User: The target is a DUF433 domain-containing protein from bacteria, possibly one domain of a longer chain: MQKYQGLIVSDPKIMMGKPVIAGTRITVELILEKLAAGETIEQILEAHPRLTREAIQAALAFAADALRSDVVYPINEAAK
The starting binder is a nanobody (VHH) of 124 residues: QVQLVESGGGLVQAGGSLTLSCVASGRSIIYYSMGWFRQAPGKEREFVAAINADDGSTNYADSVKGRFTISRDDAKNTVYLQMNSLKPEETAVYYCAASKSDKGIYDPAKVNYWGQGTQVTVSS

Computed backbone of the complex, before any changes:
Amino acid sequence: MQKYQGLIVSDPKIMMGKPVIAGTRITVELILEKLAAGETIEQILEAHPRLTREAIQAALAFAADALRSDVVYPINEAAK
Amino acid sequence: QVQLVESGGGLVQAGGSLTLSCVASGRSIIYYSMGWFRQAPGKEREFVAAINADDGSTNYADSVKGRFTISRDDAKNTVYLQMNSLKPEETAVYYCAASKSDKGIYDPAKVNYWGQGTQVTVSS
């Protein structure tokens, strides 16, 4: 299964260009915030009928890829 | 905490137009469903229009459909209500509303934040 191909898009006219789930205004960051707050995937899907489990997985994969592609910070700078 | 401040109300002749604004402060409203309600003297607060957080879709009360338009400007943290072809029956205090729930924006009891209201008076 390809990770987030086609499910994560950026359009400057939508949420100021933040990565969103295609066809929605639901940002990757909102999904991450909900998961970090302890919401289950099932709770998120019920609250957001436009989302699918695949879209939530794509948001997680996008975030992981973004971290992996960033410059590796020395431990002293990561303390910031 | 979100504070909502409406403006743009006033006196207008029947058939006229008016644009209401609702400026939010405290937090960004980009993740909130936003809406407008109104309350005429002696009546219950009633739904007018909403714009959905998840997909940006809009919904209107049947009595205003085709004449009123809700929109949002995320960069200005502001919601607008364009009111055209106003009728005297639309004289009311208009309230900006914000809800974390798309369904909650239609139910006054489930709205999370209310503005103070702005008076709109439509004379015949």
């Amino acid at each position: 299964m390809q990770k987030y191909q086609g499910l994560i898009v950026s359009d400057p006219k939508i949420m100021m260009g933040k990565p969103v789930i295609a066809g929605t205004r639901i940002t990757v960051e909102l999904i991450l915030e909900k998961l970090a707050a302890g919401e289950t995937i099932e709770q998120i899907l019920e609250a957001h009928p436009r989302l699918t489990r695949e879209a939530i997985q794509a948001a997680l994969a996008f975030a992981a890829d973004a971290l992996r592609s960033d410059v590796v910070y020395p431990i002293n700078e990561a303390a910031k | 905490q979100v504070q909502l401040v409406e403006s743009g109300g006033g006196l207008v002749q029947a058939g006229g137009s008016l644009t209401l604004s609702c400026v939010a402060s405290g937090r960004s409203i980009i993740y909130y469903s936003m809406g407008w309600f109104r309350q005429a003297p002696g009546k219950e607060r009633e739904f007018v229009a909403a714009i959905n957080a998840d997909d940006g879709s809009t919904n209107y009360a049947d009595s205003v459909k085709g004449r009123f338009t809700i929109s949002r400007d995320d960069a200005k943290n502001t919601v607008y209500l364009q009111m055209n072809s106003l009728k005297p029956e639309e004289t009311a205090v208009y309230y900006c509303a914000a809800s974390k729930s798309d369904k909650g924006i239609y139910d006054p009891a489930k709205v999370n934040y209310w503005g103070q209201g702005t008076q709109v008076t439509v004379s015949s």
Where do the two meet?

Reply: Everything said here about structure and binding is calculated, and nothing has been measured. Numbering runs sequentially along each chain, not by an antibody scheme. The modelled site on the target combines a loop, M15 and T24–T27, with helix residues L30, E33 and K34, and a second patch from E46 to R50. It offers some greasy surface and two arginines, R25 and R50.

On the binder, CDR1 places I30 against target M15, while Y31 packs around M15, T27, E29 and L30 and hydrogen-bonds to T27 and E29. In CDR2, the backbone of A53 bonds to R25, D54 reaches R25, I26 and H48, and D55 forms a salt bridge with R50. Framework D74 pairs with R25, although R72 brings a like charge close to it.

User: Start with Y31→F plus A53→E. What happens?

Reply: Predicted affinity is lower than for the starting design, which remains the running best. Y31 packs and hydrogen-bonds in CDR1; A53 gives R25 a backbone bond in CDR2. The model doesn't settle on a trustworthy placement for the variant, so its new contacts can't be read. Phenylalanine lacks tyrosine's hydroxyl, which may cost polar contact with T27 and E29, but the pair doesn't show which substitution matters.

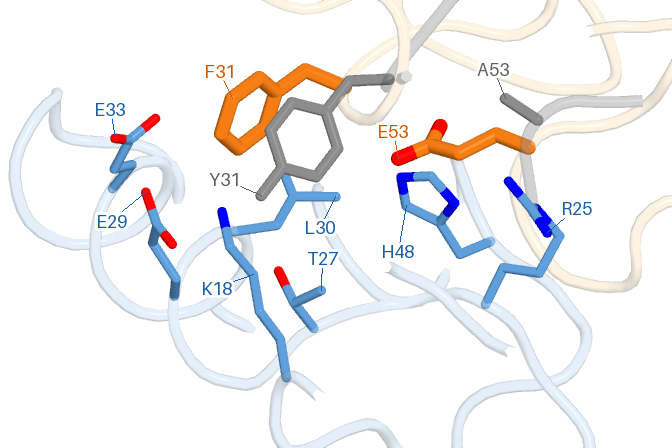
Close-up of Y31→F and A53→E, with the old side chains gray, the new ones orange and target residues, including R25, T27 and E29, blue. In every panel, a dashed line is a polar contact in that particular model; a bond that most other predictions lack is treated as absent in the text.

User: And I30→W with D54→N, from the same starting design?

Reply: The modelled interface deteriorates, and the running best is unchanged. I30 rests on target M15, while D54 bonds to R25 through backbone and to H48, also packing on I26. Asparagine is close to aspartate in size but has no negative charge, a plausible loss beside R25. Tryptophan is also much bulkier than isoleucine, and the two effects can't be separated.

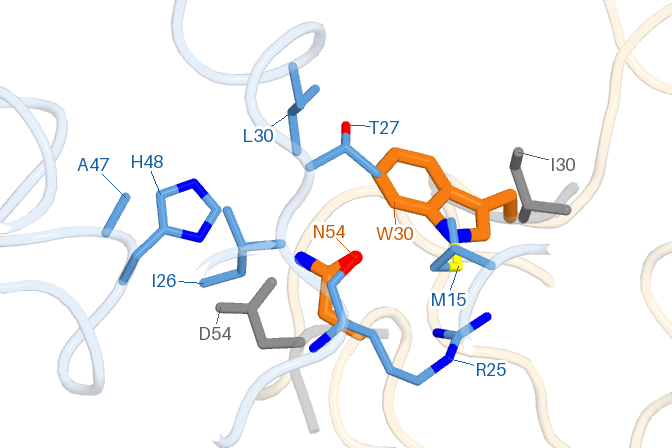
Close-up of I30→W and D54→N laid onto the earlier design's pose, near target M15, R25 and H48.

User: What about D55→G alone?

Reply: This one is predicted to be deleterious, so the starting design still leads. D55, in CDR2, packs on target R50 and forms a salt bridge with it. Glycine has no side chain to do either, which probably explains the drop.

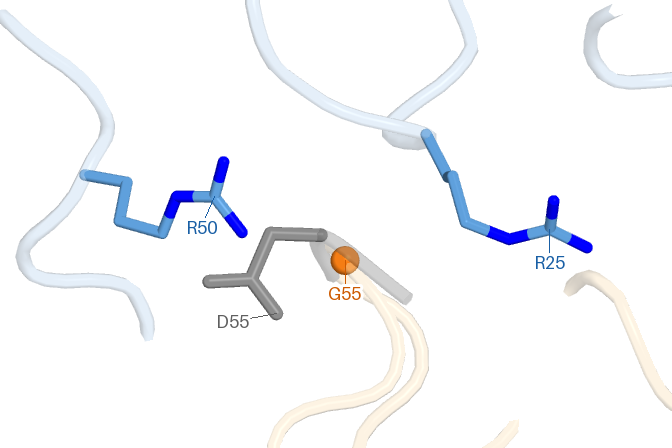
Close-up of D55→G, with target R25 and R50.

User: Does D55→P, at the same position, do any differently?

Reply: It is also less likely to bind than the running best, by the model, and isn't kept. Proline has some bulk but no charge, so it can't replace the salt bridge to R50. Together with glycine, it suggests that the acid itself matters here.

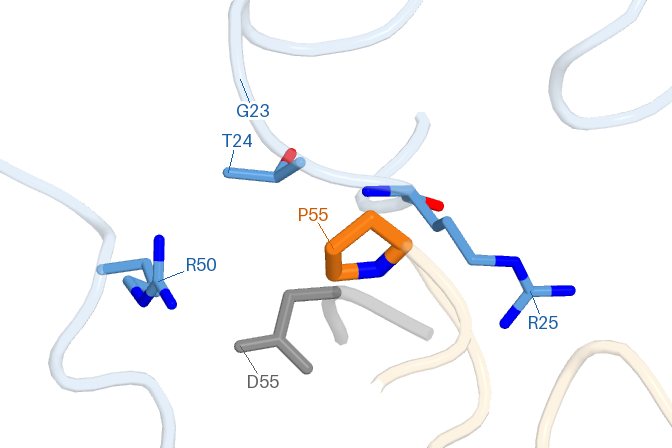
Close-up of D55→P laid onto the earlier design's pose, with target R25 and R50.

User: Next is G56→L, also in CDR2.

Reply: The modelled interface improves, and this design becomes the running best. G56 has only marginal contact with target R25; L56 packs against it. In CDR3, S101 now packs on A47, and D102 packs on P49 and shares a backbone bond with A47. R72 no longer packs on R25. The likely gain is leucine's added contact surface, perhaps helped by the CDR3 contacts.

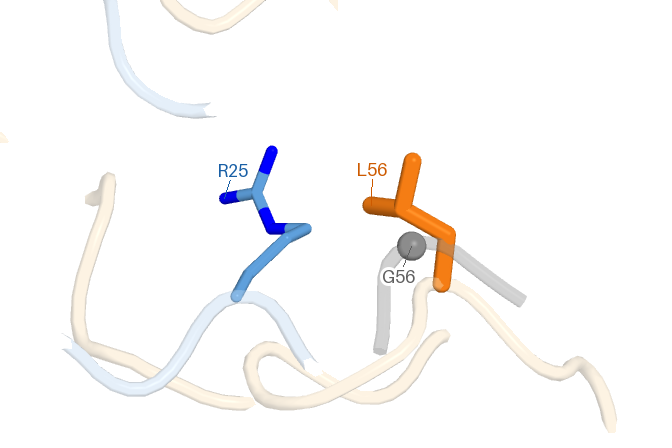
Close-up of G56→L beside target R25.

User: On that design, try Y31→N, D54→N and L56→F together.

Reply: Predicted affinity falls sharply, and the L56 design stays in front. Y31 packs on M15 and L30 and bonds to T27 and E29; D54 holds R25 and H48; L56 covers R25. No reliable arrangement emerges for the replacements. Asparagine at 31 is smaller and lacks an aromatic ring, while at 54 it removes a charge, but the blame can't be divided among the three.

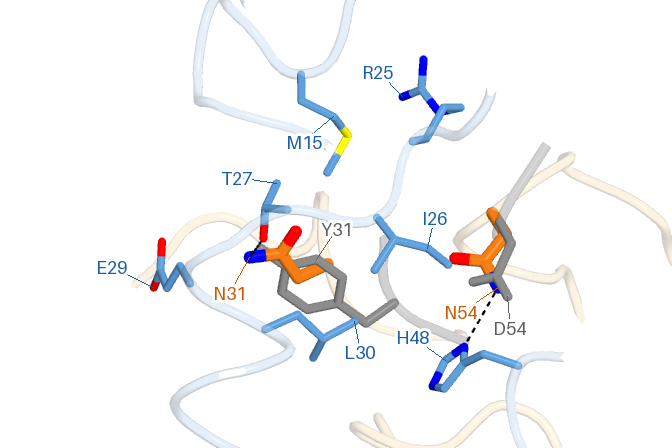
Close-up of Y31→N and D54→N, with target M15, R25, T27 and H48.

User: How about Y31→G, K100→W and D102→E?

Reply: The combination is predicted to be strongly deleterious, leaving the running best as it was. Glycine removes the whole Y31 side chain, and with it any side-chain contact to M15, L30, T27 or E29. That is a likely contributor, but not an isolated one. In CDR3, K100 only grazes target K34 and H48, while D102 bonds to A47 through backbone and packs on P49. The model is unsure where their replacements go.

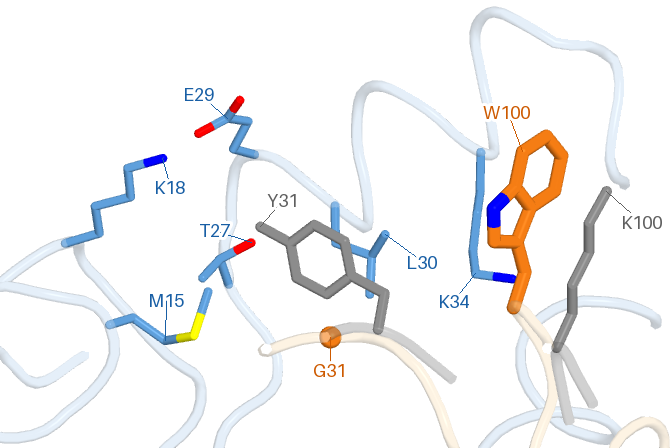
Close-up of Y31→G and K100→W, with target M15, T27, E29 and K34.

User: And two tryptophans, A53→W and D102→W?

Reply: By the model, this design is far less likely to bind, and it isn't carried forward. A53 is small and gives R25 a backbone bond; D102 sits by A47 and P49. Two large rings may be hard to fit into places held by smaller residues, though the pair leaves open which one does the harm.

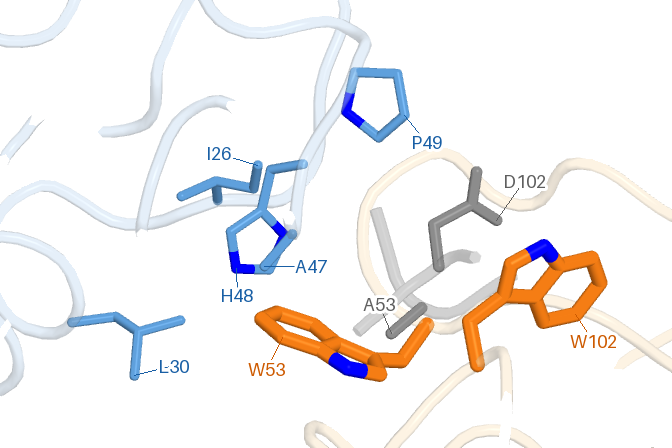
Close-up of A53→W and D102→W, with target I26, A47, H48 and P49.

User: Then A53→W alone?

Reply: Predicted affinity is again much lower, and the running best holds. D102 is untouched this time, so tryptophan at 53 is enough to cause a large predicted loss. Its bulk probably disturbs the close approach that lets the A53 backbone bond to R25, although the variant's uncertain pose can't confirm that.

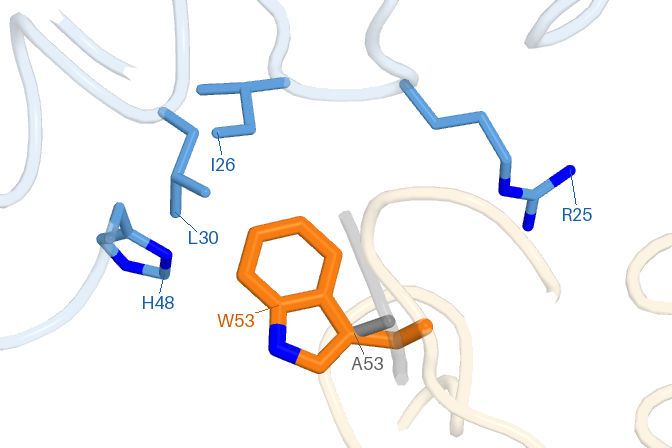
Close-up of A53→W, with target R25, I26, L30 and H48.

User: What does L56→Y do?

Reply: It makes the modelled interface much worse, so L56 stays. Leucine packs on R25. Tyrosine is larger, aromatic and more polar, and any of these differences could matter. The contacts don't say which, since the new side chain has no dependable position.

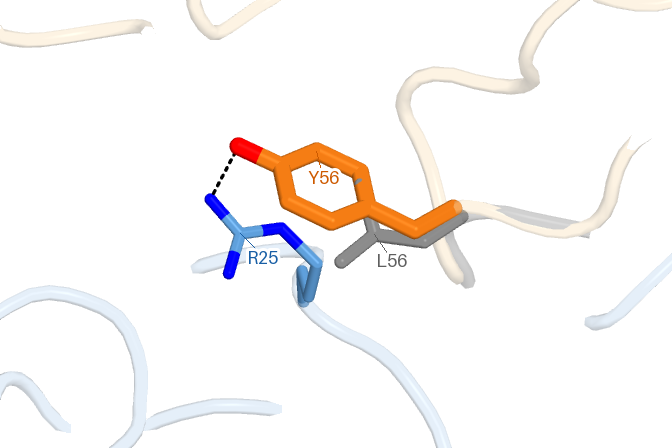
Close-up of L56→Y beside target R25.

User: D54→E keeps the negative charge. How does it fare?

Reply: It is predicted to be strongly deleterious, and the running best doesn't change. D54 bonds to R25 through backbone and to H48, and packs on I26 and H48. Glutamate carries the same charge on a longer side chain, so the inference is that this spot is sensitive to length as well as charge.

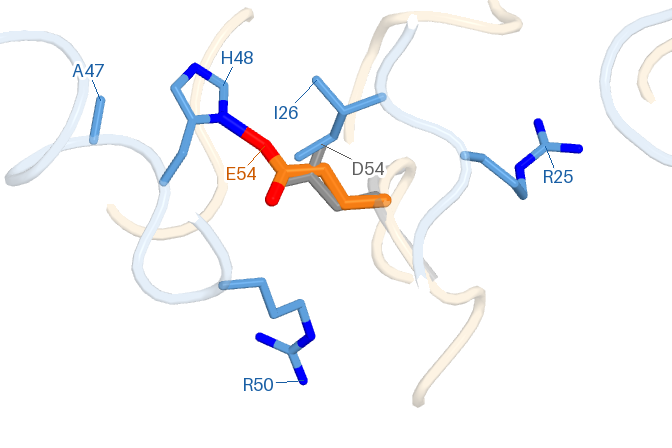
Close-up of D54→E, with target R25, I26 and H48.

User: Now D54→T with D55→E.

Reply: Predicted affinity decreases greatly, and neither substitution is kept. Threonine gives up the charge at 54, next to R25 and H48. Glutamate at 55 could in principle still pair with R50, but it is longer than aspartate. Since D54 is sensitive on its own, the result says little about glutamate at 55.

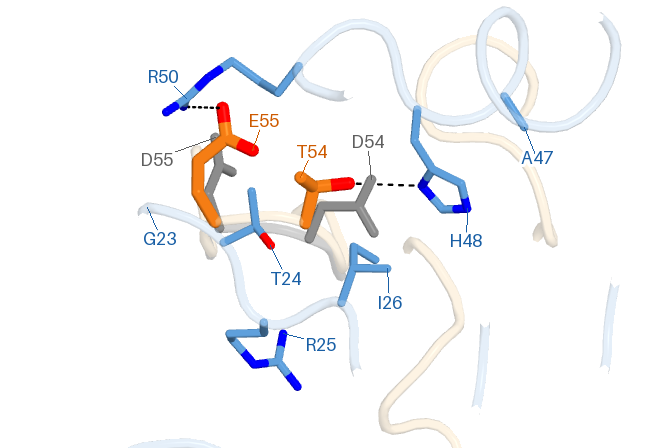
Close-up of D54→T and D55→E, with target R25, H48 and R50.

User: Y31→V is a single substitution. What is its effect?

Reply: The design is less likely to bind than the running best, by the model, and Y31 remains. Valine is greasy but small, and has no group to replace tyrosine's side-chain hydrogen bonds to T27 and E29. Losing polar contact and reach together is a reasonable explanation.

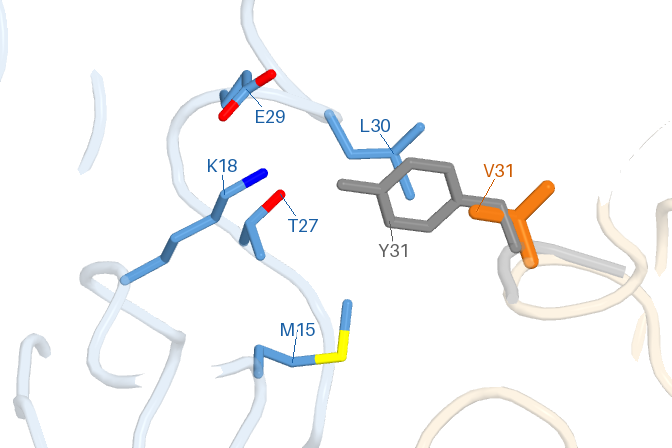
Close-up of Y31→V, with target M15, T27, E29 and L30.

User: And Y31→L, L56→A and S101→Y at once?

Reply: The modelled interface deteriorates badly, and the running best stands. Leucine at 31 can't hydrogen-bond through its side chain, alanine at 56 offers less surface to R25, and tyrosine at 101 is far bulkier than the serine that packs on A47. Each could hurt, but the trio can't rank them.

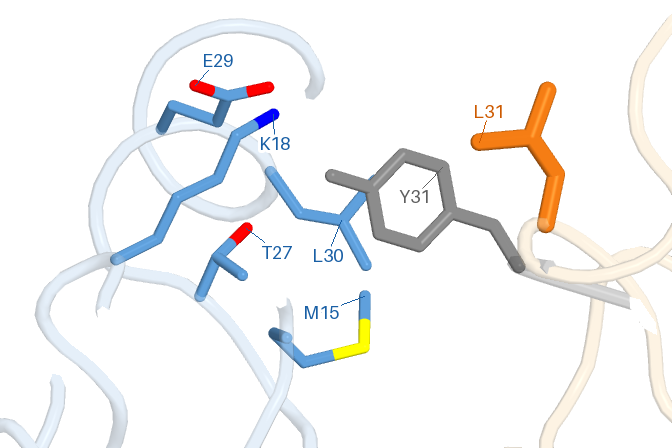
Close-up of Y31→L laid onto the earlier design's pose, with target M15, T27, E29 and L30.

User: L56→F came up earlier in a group. What about it alone?

Reply: Alone, it is predicted to be deleterious, and L56 is retained. Phenylalanine is greasy like leucine, so greasiness by itself isn't enough beside R25. The larger, flat ring may fit less well, but the contacts don't settle the reason.

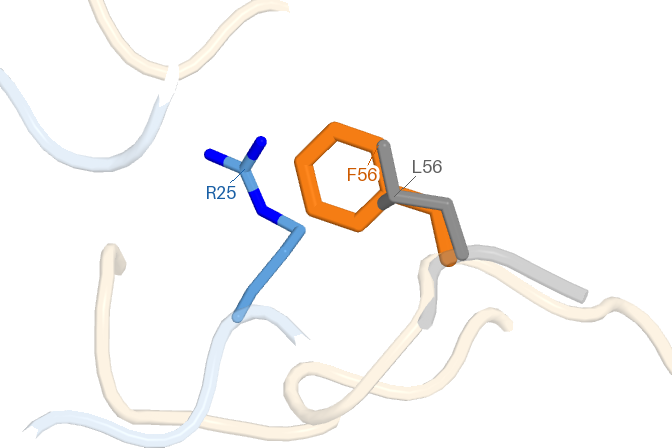
Close-up of L56→F beside target R25.

User: Next come I30→D, Y31→H and D102→S.

Reply: Predicted affinity increases, and all three substitutions enter the new running best. D30 keeps the packing on M15 and the backbone bond to R25. H31 packs on M15, T27 and L30 and still bonds to T27, but not to E29. S102 keeps its backbone bond with A47 and adds one from its side chain, while the packing on P49 goes. An acid at 30 may suit the nearby positive R25, but no single substitution can claim the gain.

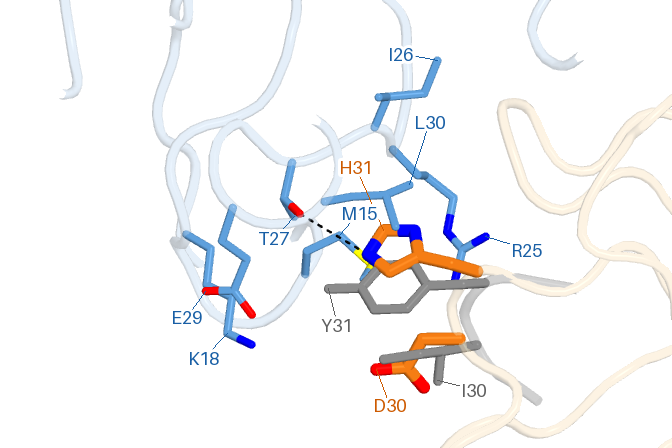
Close-up of I30→D and Y31→H, with target M15, R25, T27 and L30.

User: On top of that, K100→D with V111→Y?

Reply: This pair is predicted to be beneficial and becomes the running best. D100, like K100, has only slight contact with K34, A47 and H48, and residue 111 has no steady target contact before or after. S102 even loses its side-chain bond to A47. Swapping a positive charge for a negative one near K34 may help, but the contacts don't really account for the gain.

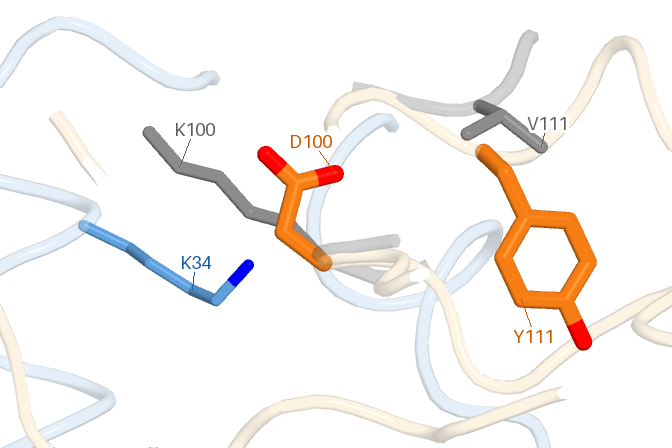
Close-up of K100→D and V111→Y, with target K34.

User: And H31→L with L56→G?

Reply: By the model, the design is far less likely to bind, and both substitutions are dropped. L31 packs only on L30, losing M15, T27 and the hydrogen bond. G56 barely reaches R25. The backbone bonds from D30 and A53 to R25 vanish too, although D100 gains one to K34. Losing a polar ring and a greasy side chain together plausibly loosens the hold around R25, with the shares unknown.

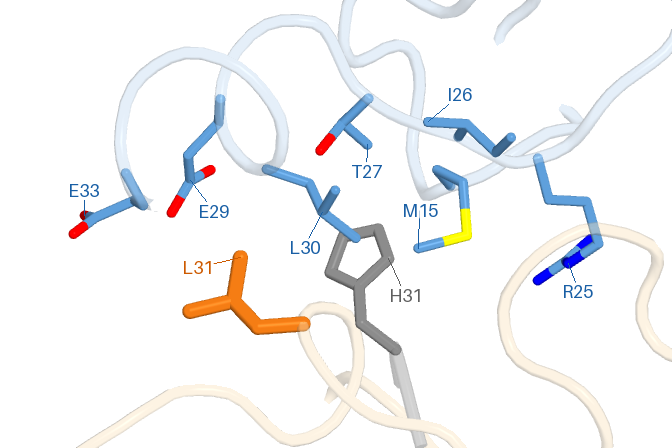
Close-up of H31→L, with target M15, R25, T27 and L30.

User: Which design is best overall, and what does this target want?

Reply: The best is the one carrying G56→L, I30→D, Y31→H, D102→S, K100→D and V111→Y, with a much higher predicted affinity than the start and a confidently modelled interface: QVQLVESGGGLVQAGGSLTLSCVASGRSIDHYSMGWFRQAPGKEREFVAAINADDLSTNYADSVKGRFTISRDDAKNTVYLQMNSLKPEETAVYYCAASDSSKGIYDPAKYNYWGQGTQVTVSS

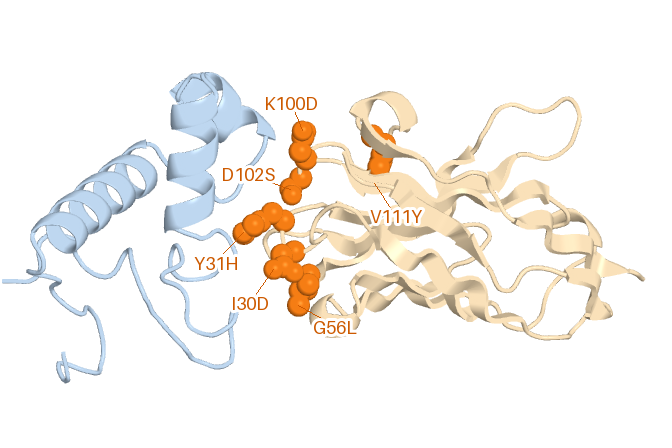
The whole final complex, with the target pale blue, the binder pale orange and the side chains that differ from the start shown as orange spheres.

The predictions favor a binder that surrounds R25 and also holds R50. Position 55 wants a short acid for R50: glycine and proline both score worse, while glutamate was tried only alongside a change at 54. Position 54 wants aspartate specifically, since glutamate alone is much worse; asparagine and threonine also fail, but in company. Position 53 should stay small, because tryptophan alone is costly.

At 56, leucine beats glycine, phenylalanine and tyrosine, so a mid-sized greasy side chain is favored over none or an aromatic ring. Position 31 seems to want a ring that can also hydrogen-bond to T27: tyrosine and histidine both appear in leading designs, and valine alone is worse. Aspartate at 30 and serine at 102 are compatible with a strong prediction, but their separate worth is unknown, as is that of D100 and Y111.

K103, which pairs with target E46 in the final model, and D74, which pairs with R25, were never varied, so keeping them is a sensible default, not a tested rule.